# Changing a minibinder against bacterial MutT

Target, the bacterial DNA mismatch repair protein MutT (possibly one domain of it): MVKKWPRVGVGVIVEREGKVLLGQRKGSHGEGTWALPGGHLEFGETVEECAKRELFEETGLIALSFSSGKWTSDIIGPEKHYITIFVTILDFEGVAQLREPHKCEGWDWFPWGALPAPLFPPFQSFILLMGREN

Starting binder, 66 residues: SKELYDQFIKNLEKQPDDFFVEMMYWLYVNKGMTLEELIELARKLGREDLIEEIKKDVEKYIKSQQ

Structure prediction before any mutation:
Amino acid sequence: MVKKWPRVGVGVIVEREGKVLLGQRKGSHGEGTWALPGGHLEFGETVEECAKRELFEETGLIALSFSSGKWTSDIIGPEKHYITIFVTILDFEGVAQLREPHKCEGWDWFPWGALPAPLFPPFQSFILLMGREN
Amino acid sequence: SKELYDQFIKNLEKQPDDFFVEMMYWLYVNKGMTLEELIELARKLGREDLIEEIKKDVEKYIKSQQ
């Protein structure tokens, strides 16, 4: 039997005044969809280190404190399985900047009740998870 | 909540083809929707063009569990 391993990613939830920070993906997998800041967890990196790193690289925001929360296991094809860990930033500094314009069209804040469409699938599965718990 | 589920369905309707199929597979494997329910959902959302691909992926999953 061929051994298959899920990929592990981190999604970074940054909130301000009832809104969440999302960016529209560009030039890569999921182009045109709206996603949280984030990326793949690297070997030897803690989840919080990944969240802090990805947030800064993509937006310039400096995460100061964290709350690890929910995660999803998304089996989305015969050969596709993702574990995504969602990290909430409790405290941060700075103003979101477009630091990787070749990967993202820009960052905007969206009310949780009025999210843009379409959402990047890992974030979409997170939203459904939240809906089931309410 | 119903509100979040409705938002999920509305967002699903707008997904590109490959993501639409991935989310239907996700619903089958991870949320226990039946193939019949997925076919009805695809028709409701105007994505009949993707039903055969959805069936193909679900059949691969079923075979992998044998």

The site on the target includes a strand stretch from S73 to G77, with P78 and K80 just beyond it, and a loop from A117 to F120 leading into the helix that carries P121, Q124, I127 and L128. Target G30 and T33 lie at the site too.

All structures here are computed, and every effect on binding is a prediction rather than a measurement. Each design is made from and compared with the parent sequence, the best one so far. The first parent is the starting binder, which the model cannot place reliably on the target.

## 1. N11→G

Predicted affinity falls with N11→G, in the binder's first helix. Neither version has a dependable binding position, so contacts cannot explain the result. Glycine generally destabilizes helices, which may contribute. N11 stays.

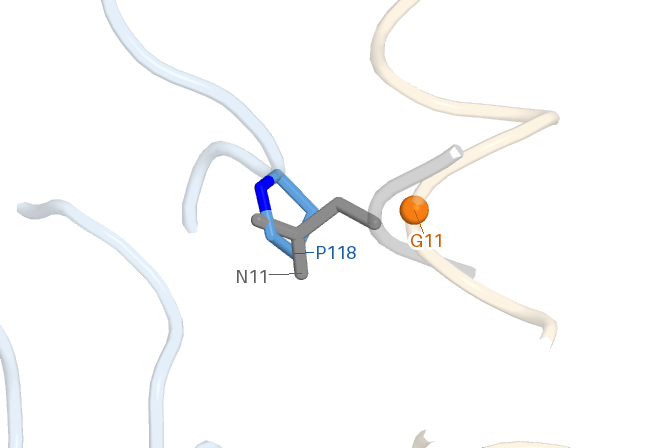
N11→G near target P118, with the old binder laid onto the new pose; in close-ups the old side chain is gray, the new one orange and target residues blue. The close-ups each come from a single predicted structure, whose polar contacts are dashed; the text counts only contacts that most of the models share.

## 2. Y25→E

With Y25→E, in helix 2, the binder is less likely to bind, by the model. An aromatic ring gives way to a flexible acid, but the placement is uncertain before and after, so no particular contact can be blamed. The parent keeps Y25.

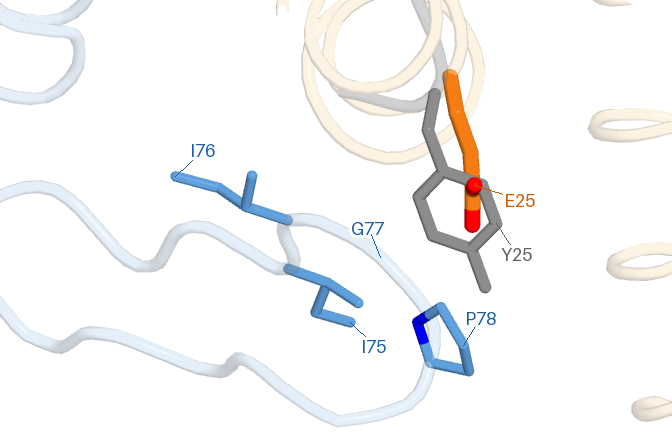
Y25→E with target I75, I76, G77 and P78.

## 3. F8→Y

The helix 1 change F8→Y is predicted to be damaging. It adds only a hydroxyl, which could be costly in nonpolar surroundings, though without a reliable complex that remains a guess. The change is dropped.

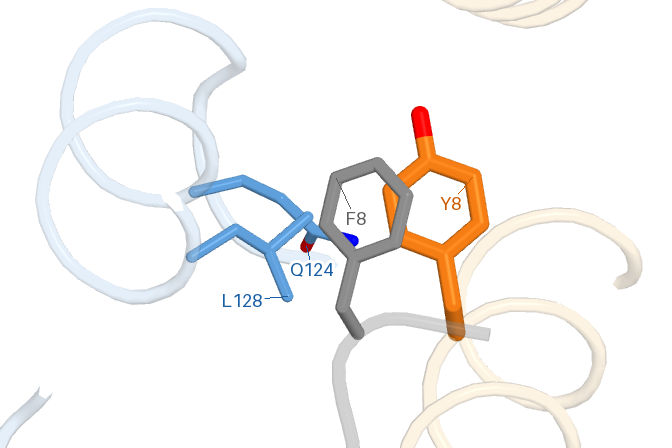
F8→Y with target Q124 and L128.

## 4. K60→L

The modelled interface improves with K60→L, in helix 4. The binder now takes up a well-defined position, with L60 resting against target P78. A proline ring offers a nonpolar surface, which plausibly suits leucine better than charged lysine. This design becomes the parent sequence.

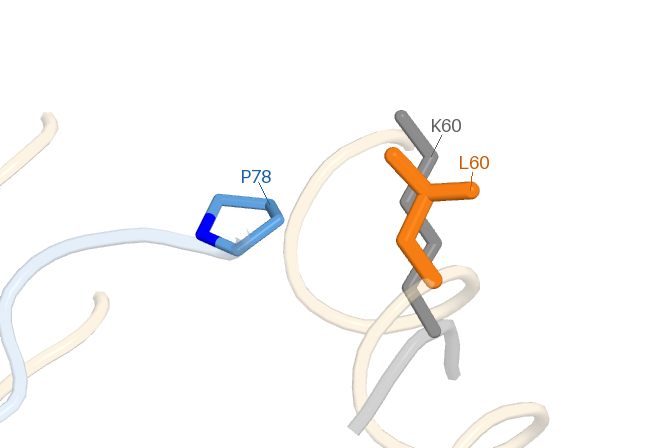
K60→L beside target P78.

## 5. D18→N

Predicted affinity drops when D18→N removes a negative charge from helix 2. The binder's D18 only grazes target H29, yet with asparagine the placement becomes uncertain again. So faint a contact does not explain the loss, and D18 is retained.

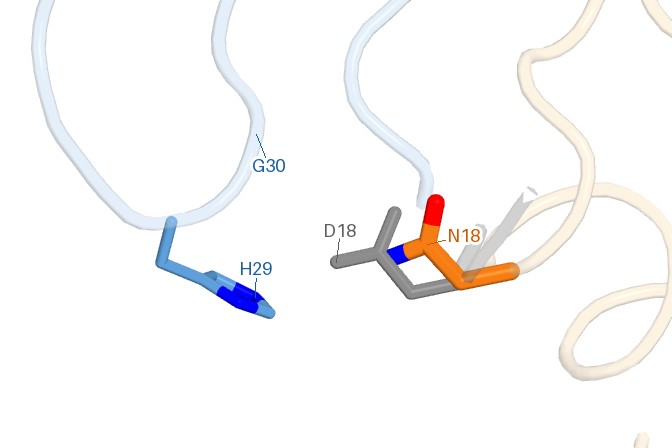
D18→N with target H29 and G30.

## 6. F8→I and N11→Q

Together, F8→I and N11→Q in helix 1 are predicted to be severely damaging. In the parent, F8 lies against target Q124 and L128 and makes a backbone hydrogen bond to Q124. The binder's N11 touches target A117, P118, L119 and Q124, and hydrogen-bonds to the L119 backbone.

The variant has no reliable placement. Isoleucine may fit poorly where a flat ring sat, and glutamine may overreach, but their effects cannot be separated. Both are discarded.

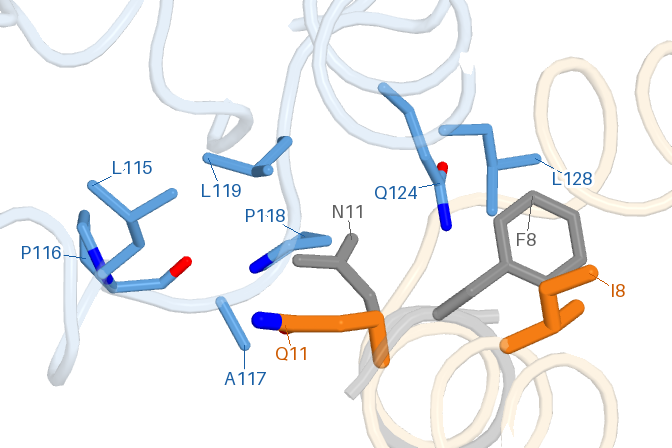
N11→Q and F8→I, with the variant laid onto the earlier design's pose, beside target L115 to L119, Q124 and L128.

## 7. V29→Y and N30→F

The pair V29→Y and N30→F, in helix 2, makes the binder far less likely to bind, by the model. In the parent, V29 sits against target I75, while the binder's N30 brushes target S73 and I75. With both rings added, the model no longer settles on a position. Crowding against the strand is one possible cause, from either change or both. Neither is kept.

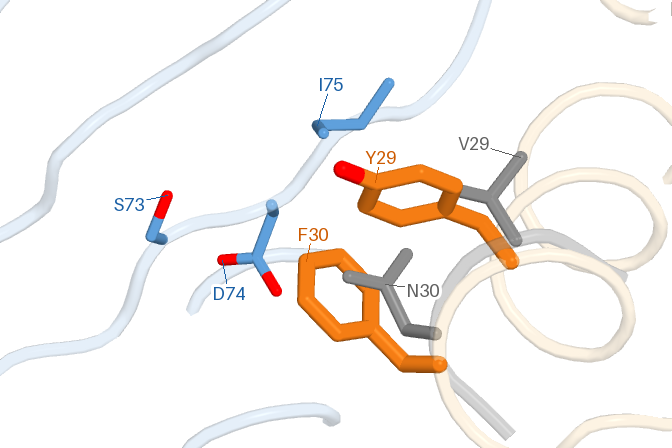
N30→F and V29→Y, with the variant laid onto the earlier design's pose, beside target S73, D74 and I75.

## 8. Q15→L

Predicted affinity rises with Q15→L, in the loop between the binder's first two helices. Q15 lies against target P118 and hydrogen-bonds to target Q124 and the L119 backbone. L15 gives up those bonds and only lightly touches target T33, P118, L119 and P121.

The contacts alone do not explain the gain. Perhaps the hydrogen bonds do little to repay the cost of stripping water from glutamine, and leucine better suits the nearby prolines. L15 joins L60 in the parent sequence.

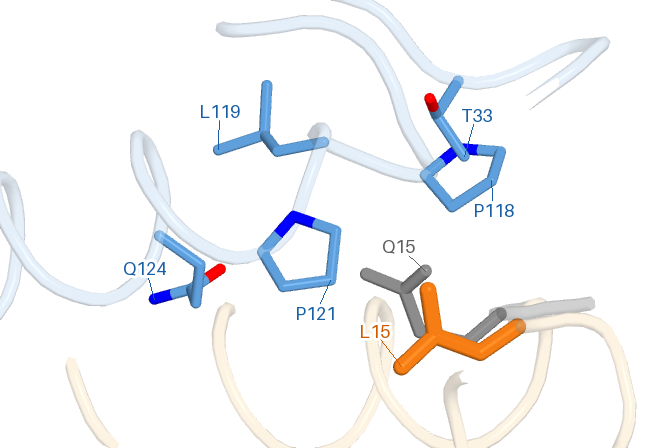
Q15→L with target T33, P118, L119, P121 and Q124.

## 9. F19→Y and Y25→F

The modelled interface improves greatly with F19→Y and Y25→F, which add one hydroxyl to helix 2 and remove another. The binder's Y19 keeps the contacts F19 has with target G30, T33, F120 and P121, but loses target H29. F25 covers target I75, I76, G77 and P78, just as Y25 does.

Elsewhere, the binder's L4 shifts from target G131 to I127, and L15 settles against target P118. The binder's N11 loses target P118 and its hydrogen bond to the L119 backbone. These modest rearrangements do not account for the size of the gain, and this design alone cannot divide the credit. Both changes are carried forward.

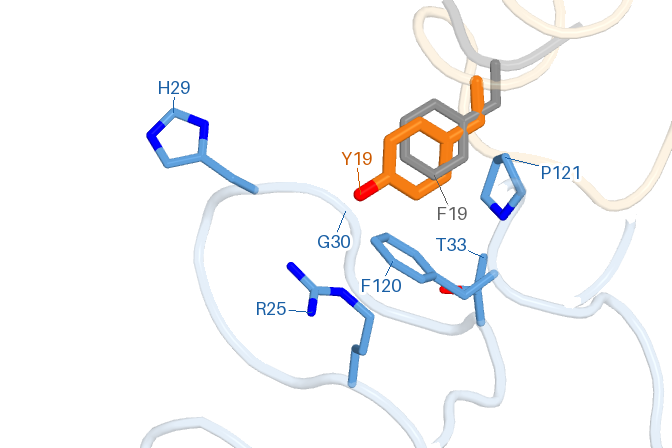
F19→Y with target R25, H29, G30, T33, F120 and P121.

## 10. F8→L and E22→A

Predicted affinity falls sharply with F8→L in helix 1 and E22→A in helix 2. L8 keeps the contacts with target Q124 and L128, adding target I127 and a backbone hydrogen bond to Q124. A22 still touches target I76 but cannot form the salt bridge that E22 makes with target K80. The binder's P16 and Y19 also lose target T33, while Y19 gains target H29.

The missing charge pair is a plausible cause, although F8→L may share the blame. The parent is unchanged.

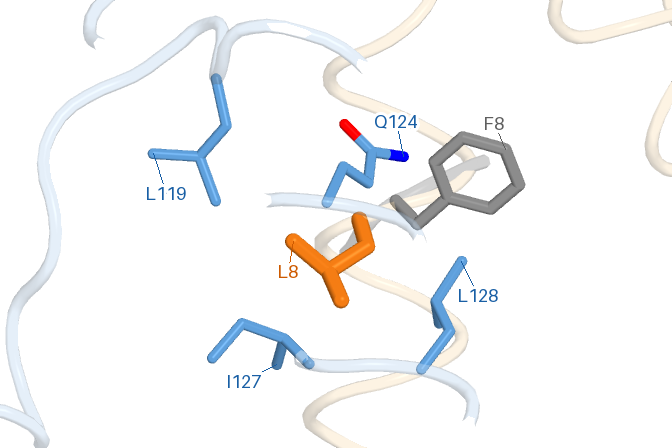
F8→L with target L119, Q124, I127 and L128.

## 11. E22→N

On its own, E22→N is predicted to be very damaging. The shorter, neutral asparagine stays against target I76 but loses the salt bridge to target K80. Small shifts follow: the binder's L4 moves from target I127 to G131, K14 reaches target A117, and Y19 reaches target H29.

Both designs that remove the acid fare much worse despite keeping I76, which suggests that pairing with K80 is what matters here. E22 remains.

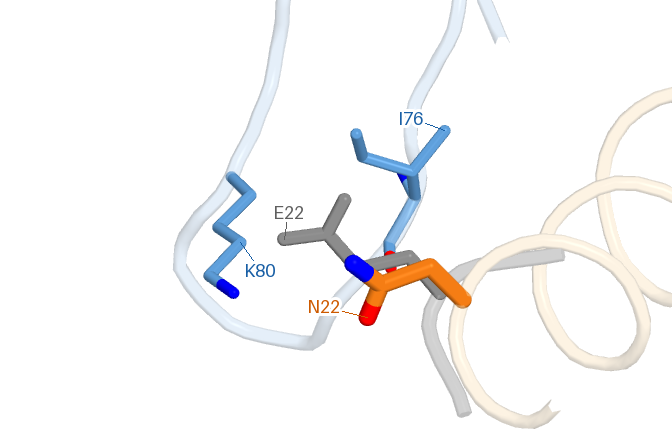
E22→N with target I76 and K80.

## 12. F25→M

The modelled interface deteriorates with F25→M. Methionine holds on to target I76 and G77 but loses I75 and P78, and a new contact between the binder's Y61 and target I75 does not make up the difference. A narrow, flexible chain probably covers this stretch less well than a ring. F25 is kept.

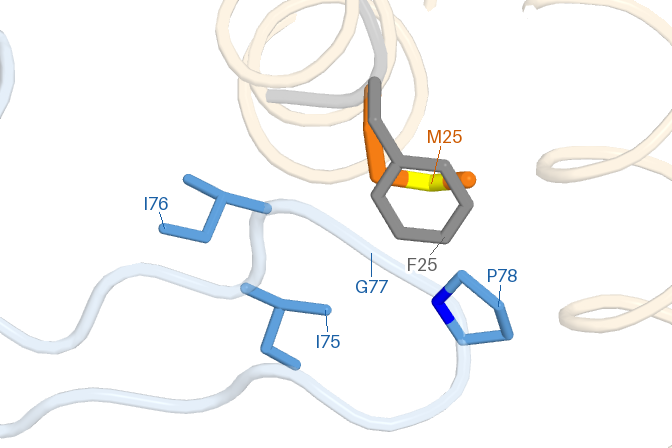
F25→M with target I75, I76, G77 and P78.

## 13. F25→L

F25→L leaves the binder much less likely to bind, by the model. Where phenylalanine spans target I75 to P78, the leucine variant has no dependable position at all. Being hydrophobic is apparently not enough: a flat ring can lie close over target G77, which has no side chain, whereas branched leucine may lack the shape and reach. The parent stands.

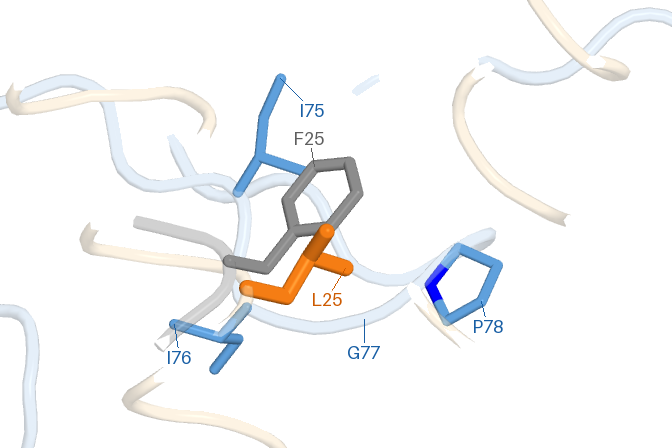
F25→L with target I75, I76, G77 and P78.

## 14. S1→Q

At the binder's N-terminus, S1→Q lowers predicted affinity. S1 forms a backbone-to-backbone hydrogen bond with target G131. Q1 instead lies against target G131 and R132 and hydrogen-bonds to their backbones. The binder's Y19 also gains contact and a hydrogen bond with target H29, and W26 gains a hydrogen bond to target S125.

The added contacts leave the poorer outcome unexplained, a reminder that a busier interface need not be a better one. S1 stays.

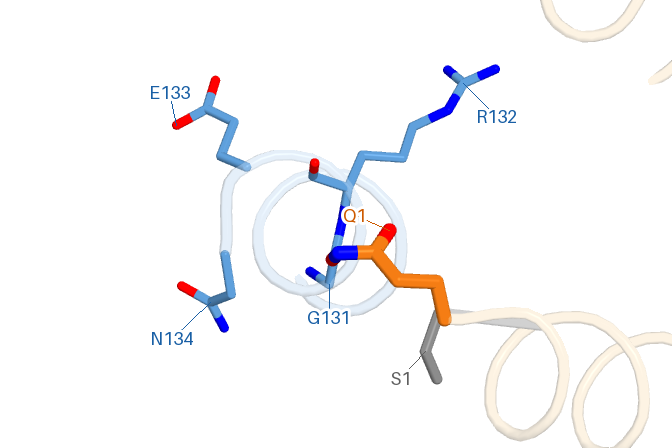
S1→Q with target G131, R132, E133 and N134.

## 15. F8→V and E22→L

Combining F8→V with E22→L makes the modelled interface deteriorate badly. The binder loses its defined placement. Valine is much smaller than the ring that meets target Q124 and L128, and leucine cannot pair with target K80. The result fits the earlier losses of E22, but does not show what valine costs by itself. Neither change is adopted.

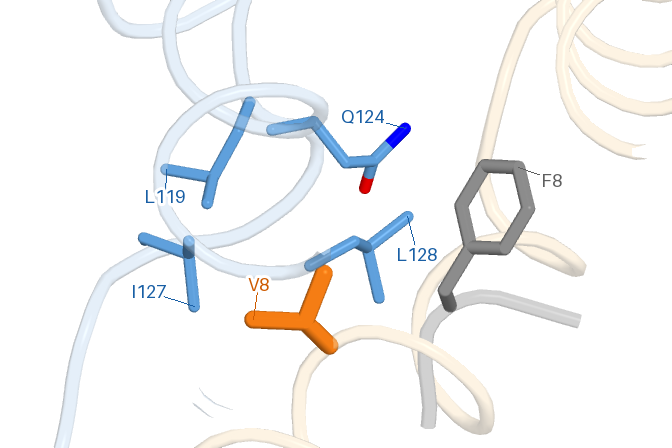
F8→V with target L119, Q124, I127 and L128.

## 16. Y19→I and V29→S

Predicted affinity falls steeply with Y19→I and V29→S, both in helix 2. I19 keeps target G30, T33 and P121 but no longer reaches F120. S29 still touches target I75 and adds a hydrogen bond to its backbone. The binder's E22 gains a hydrogen bond to target H29, while L4 loses target I127 and K14 loses target P118.

The new polar bonds may be poor compensation for lost aromatic and nonpolar packing, though neither change is tested alone. The parent keeps Y19 and V29.

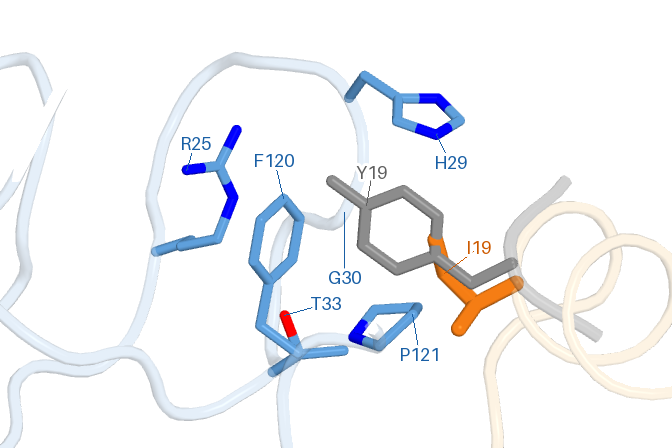
Y19→I with target R25, H29, G30, T33, F120 and P121.

## 17. N11→H and F25→K

The model predicts heavy damage from N11→H with F25→K. In the parent, N11 touches target A117 and F25 covers target I75 to P78, but the variant cannot be placed reliably. Lysine puts a charge against a largely nonpolar patch, which could be enough to explain this; the share due to histidine is unknown. Both changes are dropped.

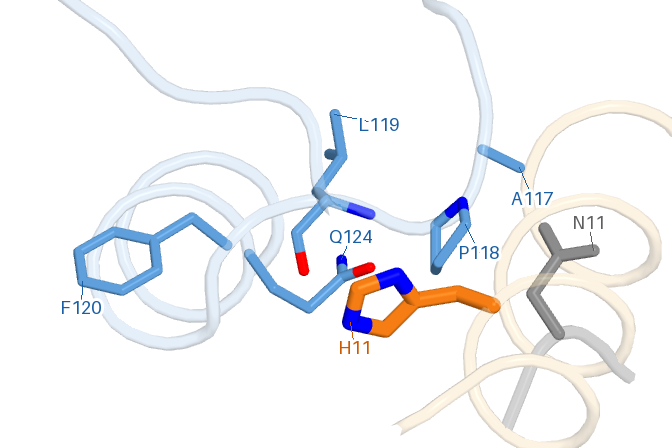
N11→H, with the variant laid onto the earlier design's pose, beside target A117, P118, L119, F120 and Q124.

## 18. Y5→F and F25→A

With Y5→F and F25→A, the binder is far less likely to bind, by the model. Its placement is again uncertain. Y5, in helix 1, only skims target L128, whereas alanine removes the whole ring lying over target I75 to P78. The other results at position 25 make F25→A the likelier cause, without isolating it. The parent is retained.

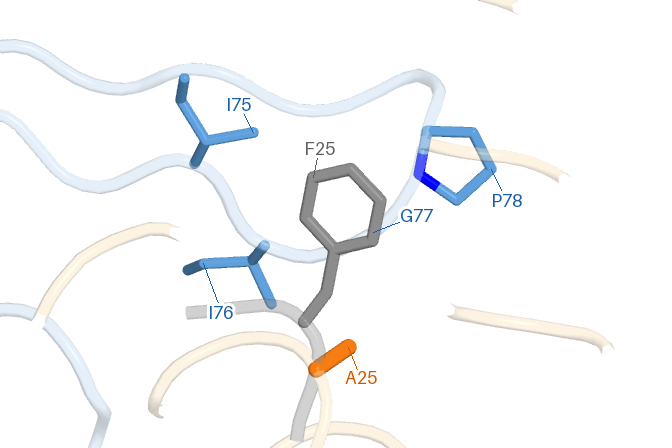
F25→A with target I75, I76, G77 and P78.

## 19. F25→Y

Restoring the original tyrosine with F25→Y lowers predicted affinity. The ring still covers target I75 to P78. The binder's N11 regains target P118 and its hydrogen bond to the L119 backbone, and Q7 gains a hydrogen bond to target Q124, while L4 loses target I127.

This reversal shows that phenylalanine is preferred when Y19 is present, so Y25→F probably contributes to the gain in design 9. The hydroxyl may be unwelcome by this patch or may nudge the binder's position. F25 stays.

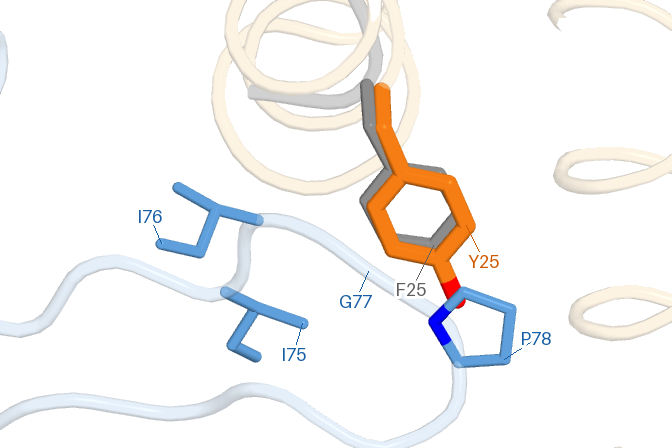
F25→Y with target I75, I76, G77 and P78.

## What the predictions favor

The best design overall is design 9, which carries Q15→L, F19→Y, Y25→F and K60→L. It has a confidently modelled interface and is far more likely to bind than the starting sequence, by the model.

Final binder: SKELYDQFIKNLEKLPDDYFVEMMFWLYVNKGMTLEELIELARKLGREDLIEEIKKDVELYIKSQQ

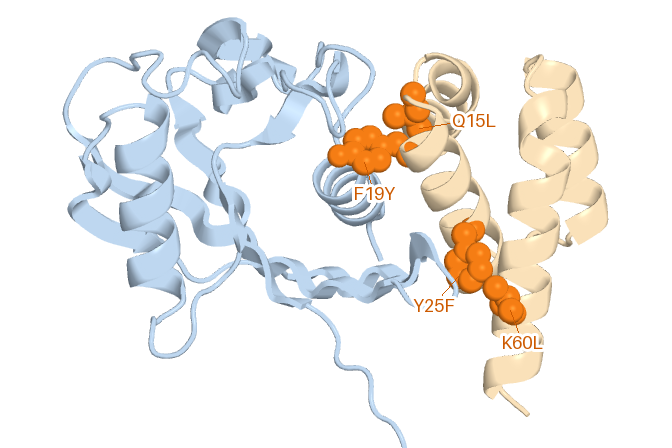
The whole final complex, with the target pale blue, the binder pale orange and side chains that differ from the start as orange spheres.

Along the target's strand, the predictions favor nonpolar cover with a well-placed charge. Binder position 25 does best as phenylalanine over target I75 to P78, ahead of tyrosine, methionine and leucine. Position 22 favors glutamate paired with target K80, and position 60 favors leucine over lysine beside target P78. The binder's V29 meets target I75, and W26 lies against target D74, I76 and L128 while hydrogen-bonding to D74, although W26 is never varied.

Across the rest of the site, the predictions favor leucine over glutamine at binder position 15, beside target P118. The best design also has aromatic rings at position 19, against target G30, T33, F120 and P121, and at position 8, against target Q124 and L128. Support for these rings is less direct, since their nonaromatic replacements all come with a second change.

The predictions argue against removing the acid at binder position 22, replacing the ring at 25, or adding rings at both 29 and 30. They also favor leaving the binder's S1, N11 and D18 alone. Extra hydrogen bonds are no dependable guide: the modelled interface does best when nonpolar side chains match the shape of the target's surface and the salt bridge to target K80 is preserved.